The binder covers a helical surface of small ribosomal subunit protein bS20 from Thermomicrobium roseum, where a strip of hydrophobic side chains runs between charged and polar ones. The binder itself is a helical miniprotein of 90 residues.

Target sequence: MPNTKSAARALRRSERRRLRNRMWRSMARTFIKKARKLMEAGDLEAAARVIGDAISTLDRAAAKGAIHKNNAARRKSRLMKRFNALVKARLQQGQEQST

Starting binder sequence: MTPEVIRRALRRAFRRIGPERRREIRRALRSGDVEEQRRAIDVLRDEAREIAREEGPTPAILIMAVLRYKTKGEREEAIRFLLSVLDELQ

The predicted pose of the binder on its target:
């Protein structure tokens, strides 16, 4: 029959780990959402700062095992792709206004 | 409006590169030679990576957004923008 004290310890460790991982994932979603709002508002400097925070959070979460490294890479890539597209649009807009 | 924050980040990178190397980069970007232009842009990419390590990621994110292009049209726009920043530093 299983050892109930050992099983209880294992369950508590698993629950703490799940809570920690949920917190890392929630932080990452928050920074990504904030970055998107700043990009939509046209505040590229603030967006770049929050993107930096999102990247750091994703890297730390992957290092701690809270998310898979491939998940972190995918989220970083999507965020950067969106930001890069907005920067390019602003460059094109500036050039069209310059005759 | 031209995004002034991106110009500031590029000026920082160009100042770190130094005046002699900036002249070489300007010449390469104006050359019309795709390989010379690519090598010059790679120098700037490397400097952005150094900035990210030494000062934090924000200026590097701004610089790399200009330097990461997929089409010839985007590349030419980036080169024109880089040259306009270099002209400010003369």
């Amino acid at each position: 029959m299983p050892n109930t004290k050992s099983a209880a310890r294992a369950l508590r460790r698993s629950e703490r780990r799940r809570l920690r991982n949920r917190m890392w994932r929630s932080m990452a979603r928050t920074f990504i959402k904030k970055a998107r709002k700043l990009m939509e508002a046209g505040d590229l400097e603030a967006a770049a700062r929050v993107i930096g925070d999102a990247i750091s959070t994703l890297d730390r979460a992957a290092a701690k095992g809270a998310i898979h490294k491939n998940n972190a890479a995918r989220r970083k890539s999507r965020l950067m792709k969106r930001f890069n597209a907005l920067v390019k649009a602003r460059l094109q807009q500036g050039q069209e206004q310059s005759t | 409006m031209t995004p002034e924050v991106i110009r500031r980040a590029l000026r920082r990178a160009f100042r770190r590169i130094g005046p002699e190397r900036r002249r070489e980069i300007r010449r390469a970007l104006r050359s019309g030679d795709v390989e010379e232009q690519r090598r010059a842009i790679d120098v700037l990419r490397d400097e952005a990576r150094e900035i990210a390590r030494e000062e934090g990621p924000t200026p590097a994110i701004l610089i790399m957004a200009v330097l990461r292009y997929k089409t010839k049209g985007e590349r030419e726009e980036a080169i024109r923008f880089l040259l306009s920043v270099l002209d400010e530093l003369q």

All structures and binding effects here are inferred by computation, not observed. Each design is compared with the baseline, the best design so far. Changes are always to the binder, and the residues named as contacts are the target's.

What happens on changing valine 5 to arginine, in helix 1, where valine rests against the target's Glu45? Predicted affinity is lower, and no reliable binding pose emerges. An opposite charge near Glu45 is apparently not enough, perhaps because a long, flexible side chain fits poorly here.

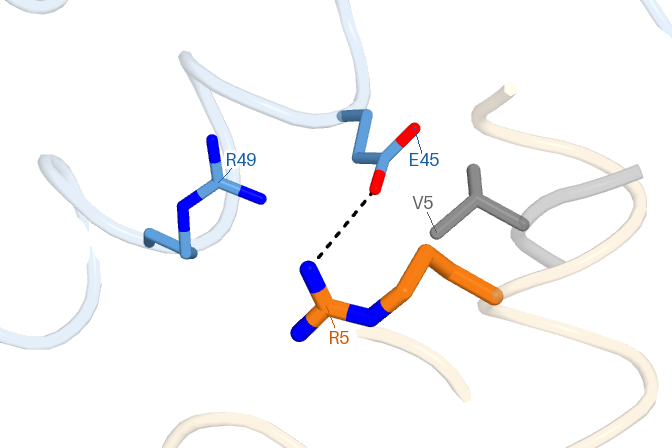
Valine 5 (gray) to arginine (orange), with the target's Glu45 and Arg49 in blue. These views use one predicted model apiece and draw its polar contacts as dashes; the text goes by what most predictions agree on, which may be fewer bonds.

How about arginine 8 to leucine with glutamate 77 to aspartate? The arginine grazes Glu45, and the glutamate, in helix 5, has a backbone hydrogen bond with Gln95. The pair is predicted to impair binding and leaves the pose uncertain. Losing a positive charge near Glu45 may contribute.

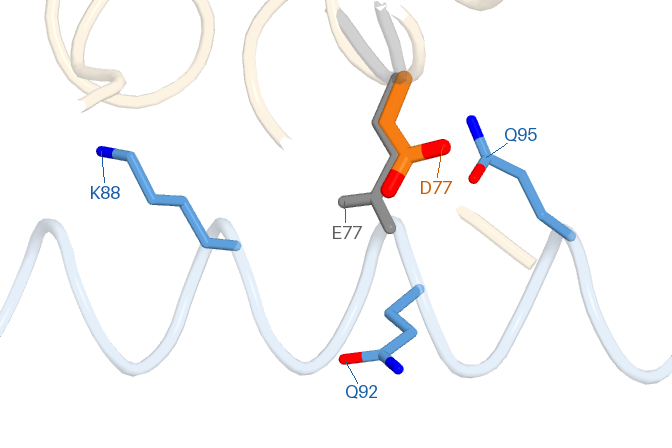
Glutamate 77 to aspartate, overlaid on the baseline pose, with target Lys88, Gln92 and Gln95.

What comes of valine 5 to alanine plus glutamate 74 to isoleucine, replacing residues that touch Glu45 and Lys88, respectively? Predicted affinity falls, and the binder cannot be placed with confidence. Alanine offers less surface and isoleucine cannot complement the lysine's charge, so either could be responsible.

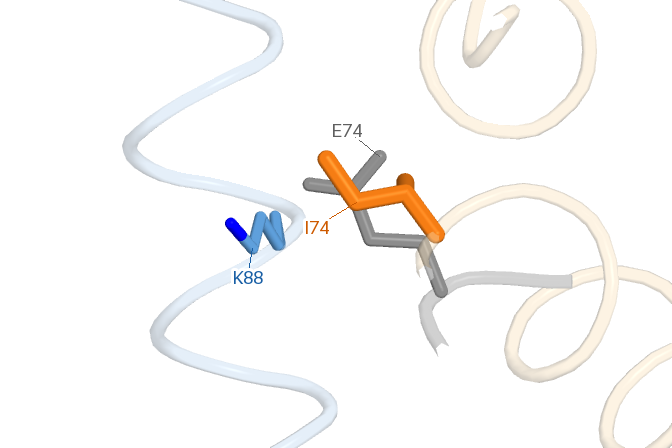
Glutamate 74 to isoleucine, beside target Lys88.

Does proline 3 to glutamate matter, in a loop that only brushes Arg90? It is predicted to impair binding, with no dependable pose. So faint a contact does not explain the loss, though proline's rigidity may help.

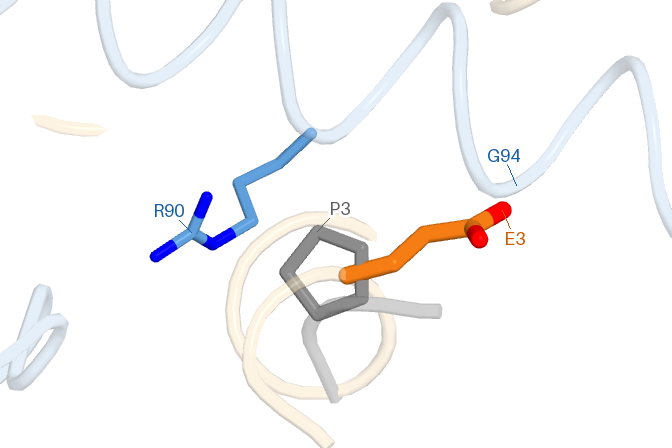
Proline 3 to glutamate, with target Arg90 and Gly94.

What about proline 57 to histidine and alanine 65 to phenylalanine, both in helix 4? The proline lies against Gly52, while the alanine nestles among Phe83, Asn84 and Val87 and has a backbone hydrogen bond with Lys88. Predicted affinity is lower and the pose unresolved. The phenylalanine ring may be too large for the space.

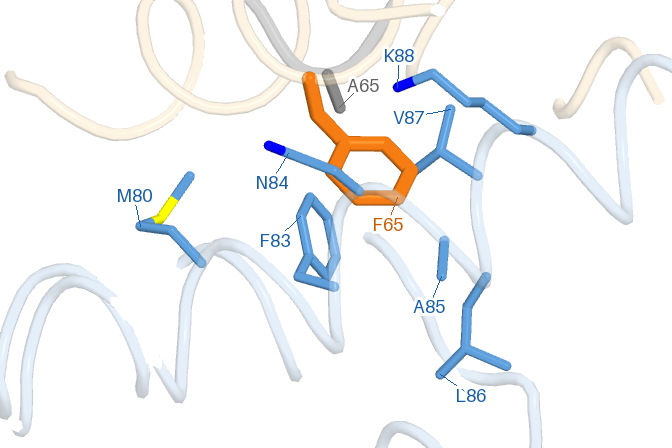
Alanine 65 to phenylalanine, overlaid on the baseline pose, with target residues including Phe83, Asn84 and Val87.

What about threonine 2 to serine and proline 57 to arginine? The threonine has no lasting target contact, and the proline meets Gly52. This design is predicted to improve binding and becomes the baseline. The binder's Arg57 lies against Ser56 and forms a salt bridge with Asp59, while its Ser2 stays unengaged. The charge pair is the likelier cause, although the changes come together.

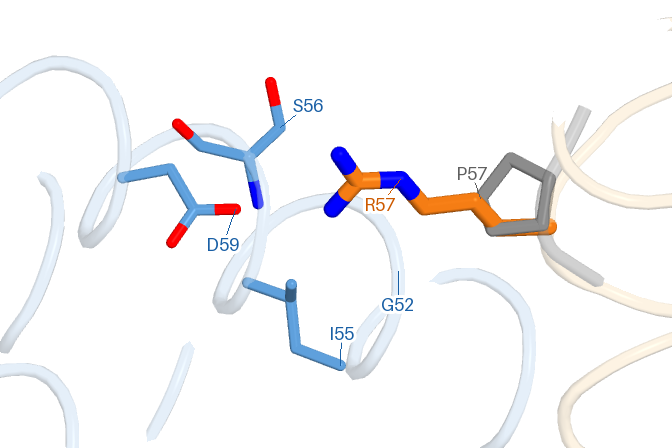
Proline 57 to arginine, with target Gly52, Ile55, Ser56 and Asp59.

What follows from arginine 57 to glutamate, at the position touching Ser56 and Asp59? Predicted affinity is much lower, and no convincing pose remains. Glutamate cannot make the salt bridge and probably repels Asp59.

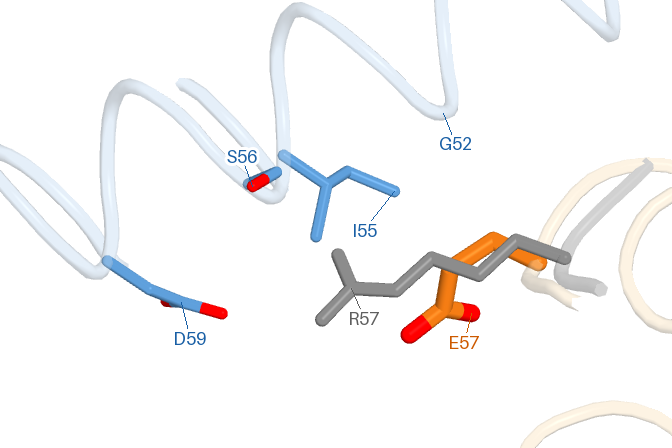
Arginine 57 to glutamate, with target Gly52, Ile55, Ser56 and Asp59.

How does arginine 57 to valine fare alongside alanine 65 to threonine? The old residues pair with Asp59 and sit against Phe83, Asn84 and Val87, respectively. The combination is predicted to impair binding severely, leaving the pose in doubt. Valine gives up the charge, and threonine's branched side chain may crowd a close contact between helices.

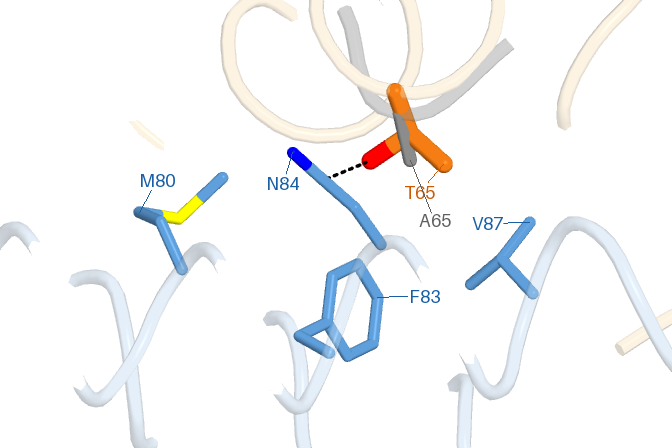
Alanine 65 to threonine, with target Met80, Phe83, Asn84 and Val87.

And alanine 65 to glutamine with glutamate 74 to aspartate, at the contacts with the Phe83 patch and Lys88? Predicted affinity drops sharply, without a trustworthy pose. Glutamine may be too long for its site, and aspartate too short to reach the lysine.

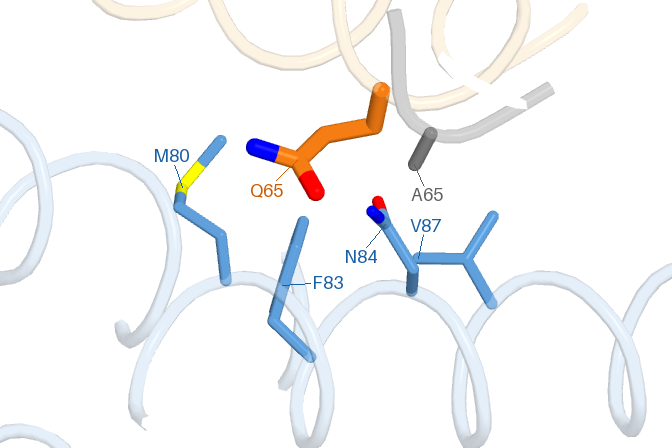
Alanine 65 to glutamine, with target Met80, Phe83, Asn84 and Val87.

What results from arginine 57 to leucine and alanine 65 to aspartate, again opposite Asp59 and the Phe83 patch? Predicted affinity is far lower, and the binder's placement is unclear. Leucine cannot form a salt bridge, while aspartate would probably bury a charge against largely nonpolar surface.

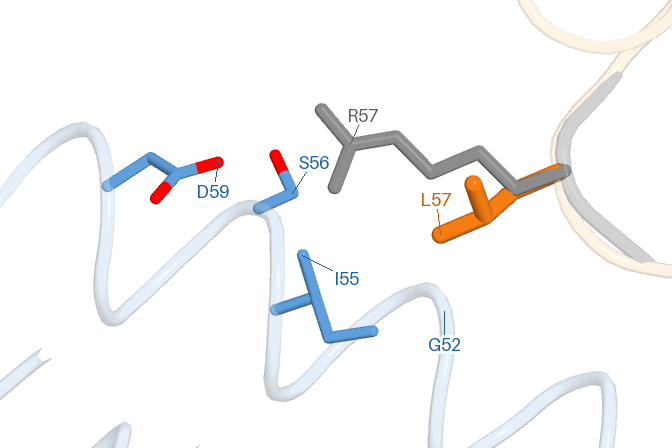
Arginine 57 to leucine, overlaid on the baseline pose, with target Gly52, Ile55, Ser56 and Asp59.

What do alanine 65 to leucine and glutamate 77 to arginine do? The alanine faces Phe83, Asn84 and Val87, and in this baseline the glutamate only skims Leu91, Gln92 and Gln95. They are predicted to impair binding greatly, and no pose is well supported. Leucine suits the patch chemically, so its size is a suspect, though the charge reversal may also count.

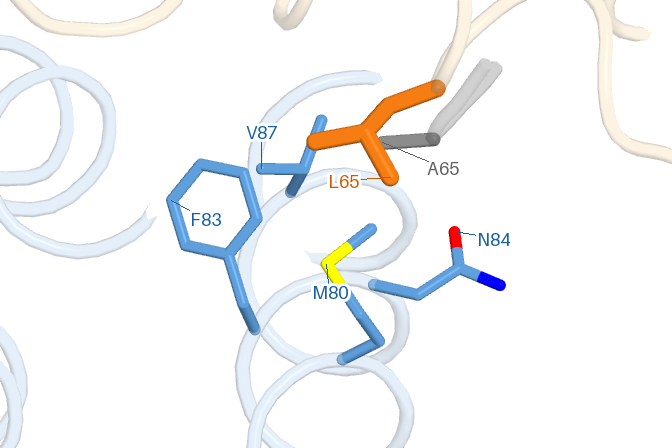
Alanine 65 to leucine, with target Met80, Phe83, Asn84 and Val87.

What is the effect of threonine 58 to serine, where helix 4 meets Ala48 and Arg49? Predicted affinity is much lower, with no settled pose. Serine keeps the hydroxyl but loses the methyl group, which may leave too polar a side chain against this spot.

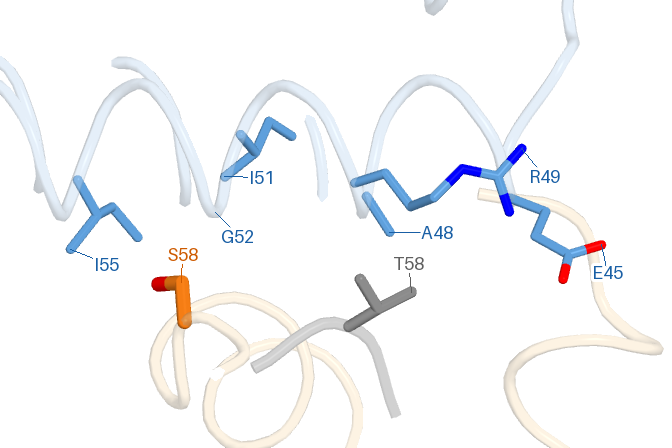
Threonine 58 to serine, overlaid on the baseline pose, with target residues including Ala48 and Arg49.

How does alanine 65 to arginine fare alone, opposite Phe83, Asn84 and Val87? It is predicted to impair binding heavily and yields no reliable complex. This design isolates position 65, and together with the paired changes it suggests that the helices approach too closely for a larger side chain.

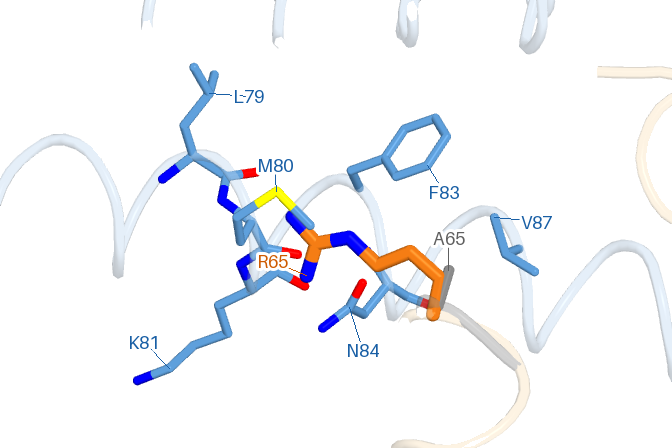
Alanine 65 to arginine, overlaid on the baseline pose, with target residues including Met80, Phe83, Asn84 and Val87.

What about leucine 62 to serine with valine 66 to alanine? In helix 4, the leucine presses against Ala48 and Phe83, and the valine against Leu91. Predicted affinity falls steeply, and the pose is uncertain. Both changes remove nonpolar surface that probably covers the target's hydrophobic strip.

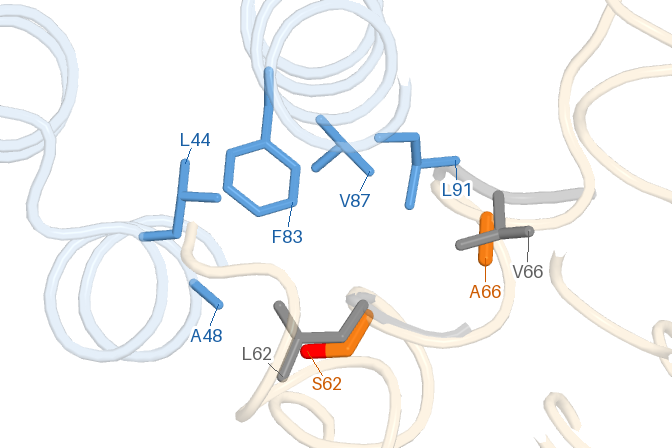
Leucine 62 to serine and valine 66 to alanine, overlaid on the baseline pose, with target residues including Ala48, Phe83 and Leu91.

What comes of valine 5 to tyrosine with threonine 58 to alanine? The valine touches Glu45, and the threonine Ala48 and Arg49. Predicted affinity is much higher, and both changes join the baseline. The binder's Tyr5 lies against Leu44 and Glu45 and hydrogen-bonds to Arg90, its Ala58 keeps the threonine's contacts, and its Ile6 gains one with Leu91. Tyrosine's ring and hydroxyl plausibly extend the interface, while alanine, unlike serine, is nonpolar and favors a helix. Neither change can be credited alone.

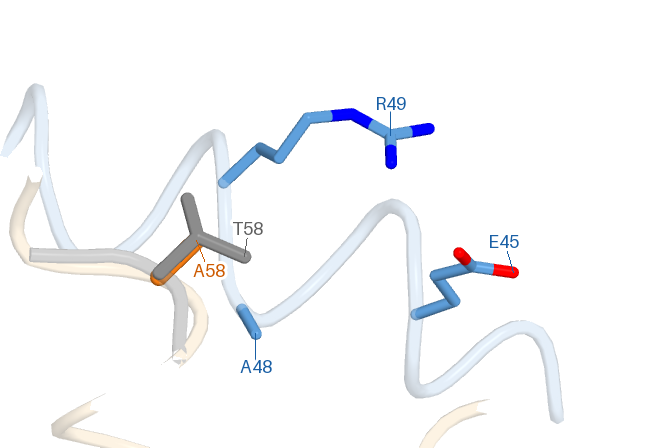
Threonine 58 to alanine, with target Glu45, Ala48 and Arg49.

How do arginine 8 to glutamate and isoleucine 61 to valine compare? The arginine now forms a salt bridge with Glu45, and the isoleucine sits among Ala48, Ile51, Met80 and Phe83. The pair is predicted to impair binding. The new glutamate holds no steady contact, while valine keeps the same neighbors. The lost salt bridge is a likely cause, though valine may also fill its site less well.

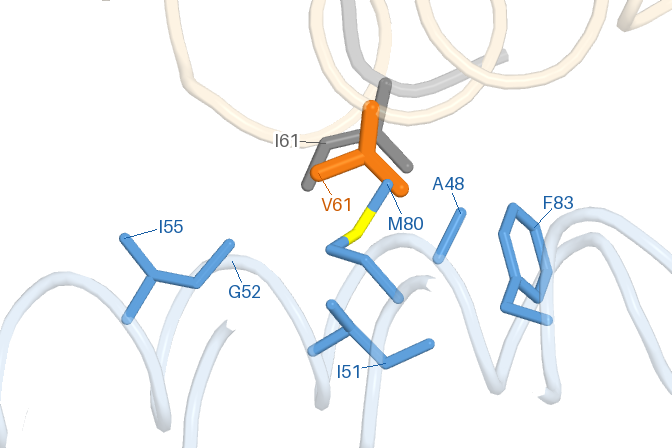
Isoleucine 61 to valine, with target residues including Ala48, Ile51, Met80 and Phe83.

What happens with isoleucine 6 to threonine and phenylalanine 81 to tryptophan, where both old residues lean on Leu91? Predicted affinity is far lower, and no credible pose emerges. Threonine's polarity or tryptophan's bulk could disturb the packing around that leucine.

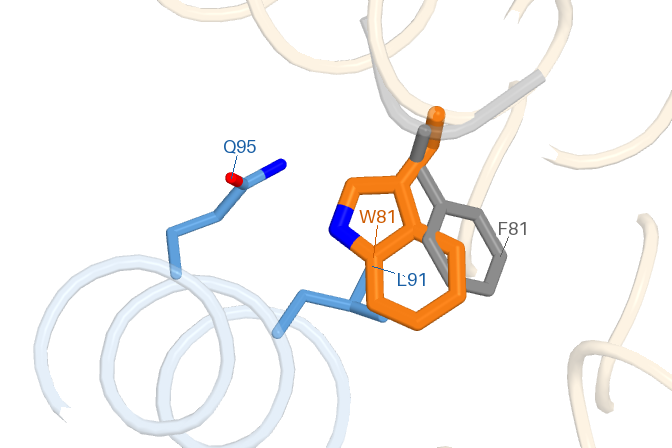
Phenylalanine 81 to tryptophan, with target Leu91 and Gln95.

What does glutamate 77 to isoleucine do, where the glutamate now rests against Gln92? It is predicted to improve binding and is kept. The isoleucine contacts Leu91 and Gln92 and has a backbone hydrogen bond with Gln95. Elsewhere, the binder's Arg80 gains a contact with Gln95, and its Ala58 loses one with Ala48. A nonpolar side chain probably covers Leu91 better than a charged one.

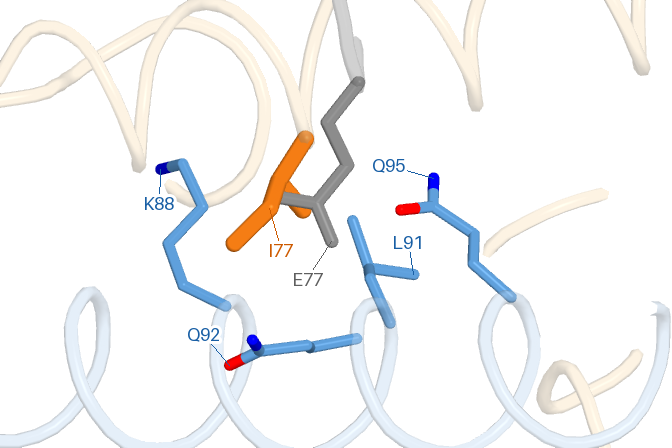
Glutamate 77 to isoleucine, with target Lys88, Leu91, Gln92 and Gln95.

This design is the best overall, with predicted affinity far higher than the start's. It carries threonine 2 to serine, valine 5 to tyrosine, proline 57 to arginine, threonine 58 to alanine and glutamate 77 to isoleucine.

Final binder sequence: MSPEYIRRALRRAFRRIGPERRREIRRALRSGDVEEQRRAIDVLRDEAREIAREEGRAPAILIMAVLRYKTKGEREIAIRFLLSVLDELQ

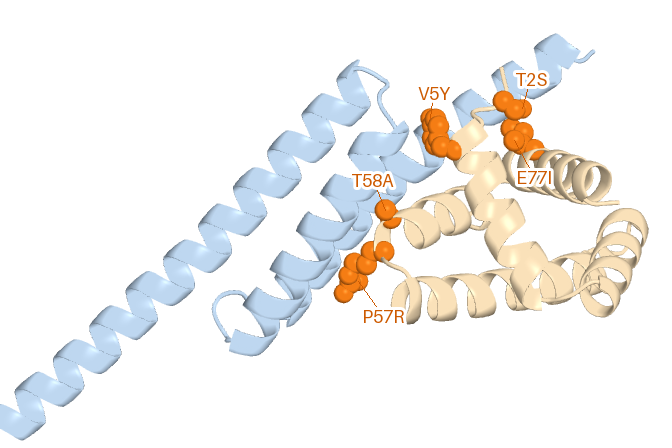
The final complex, with the target pale blue, the binder pale orange and side chains that differ from the start as orange spheres.

What does this target want from a binder? The predictions favor a nonpolar center, with the binder's Ile61 and Leu62 over the target's Ala48 and Phe83, and small alanines at positions 58 and 65. They also favor surrounding the target's Leu91 with the binder's Ile6, Val66, Ile77 and Phe81. At the edges, they favor binder arginines at 57 and 8, opposite the target's Asp59 and Glu45, and a tyrosine at 5 that reaches the target's Arg90. They argue against enlarging position 65, placing serine at 58, arginine at 5 or glutamate at 3, setting acidic residues opposite the target's own, and thinning the hydrophobic contacts.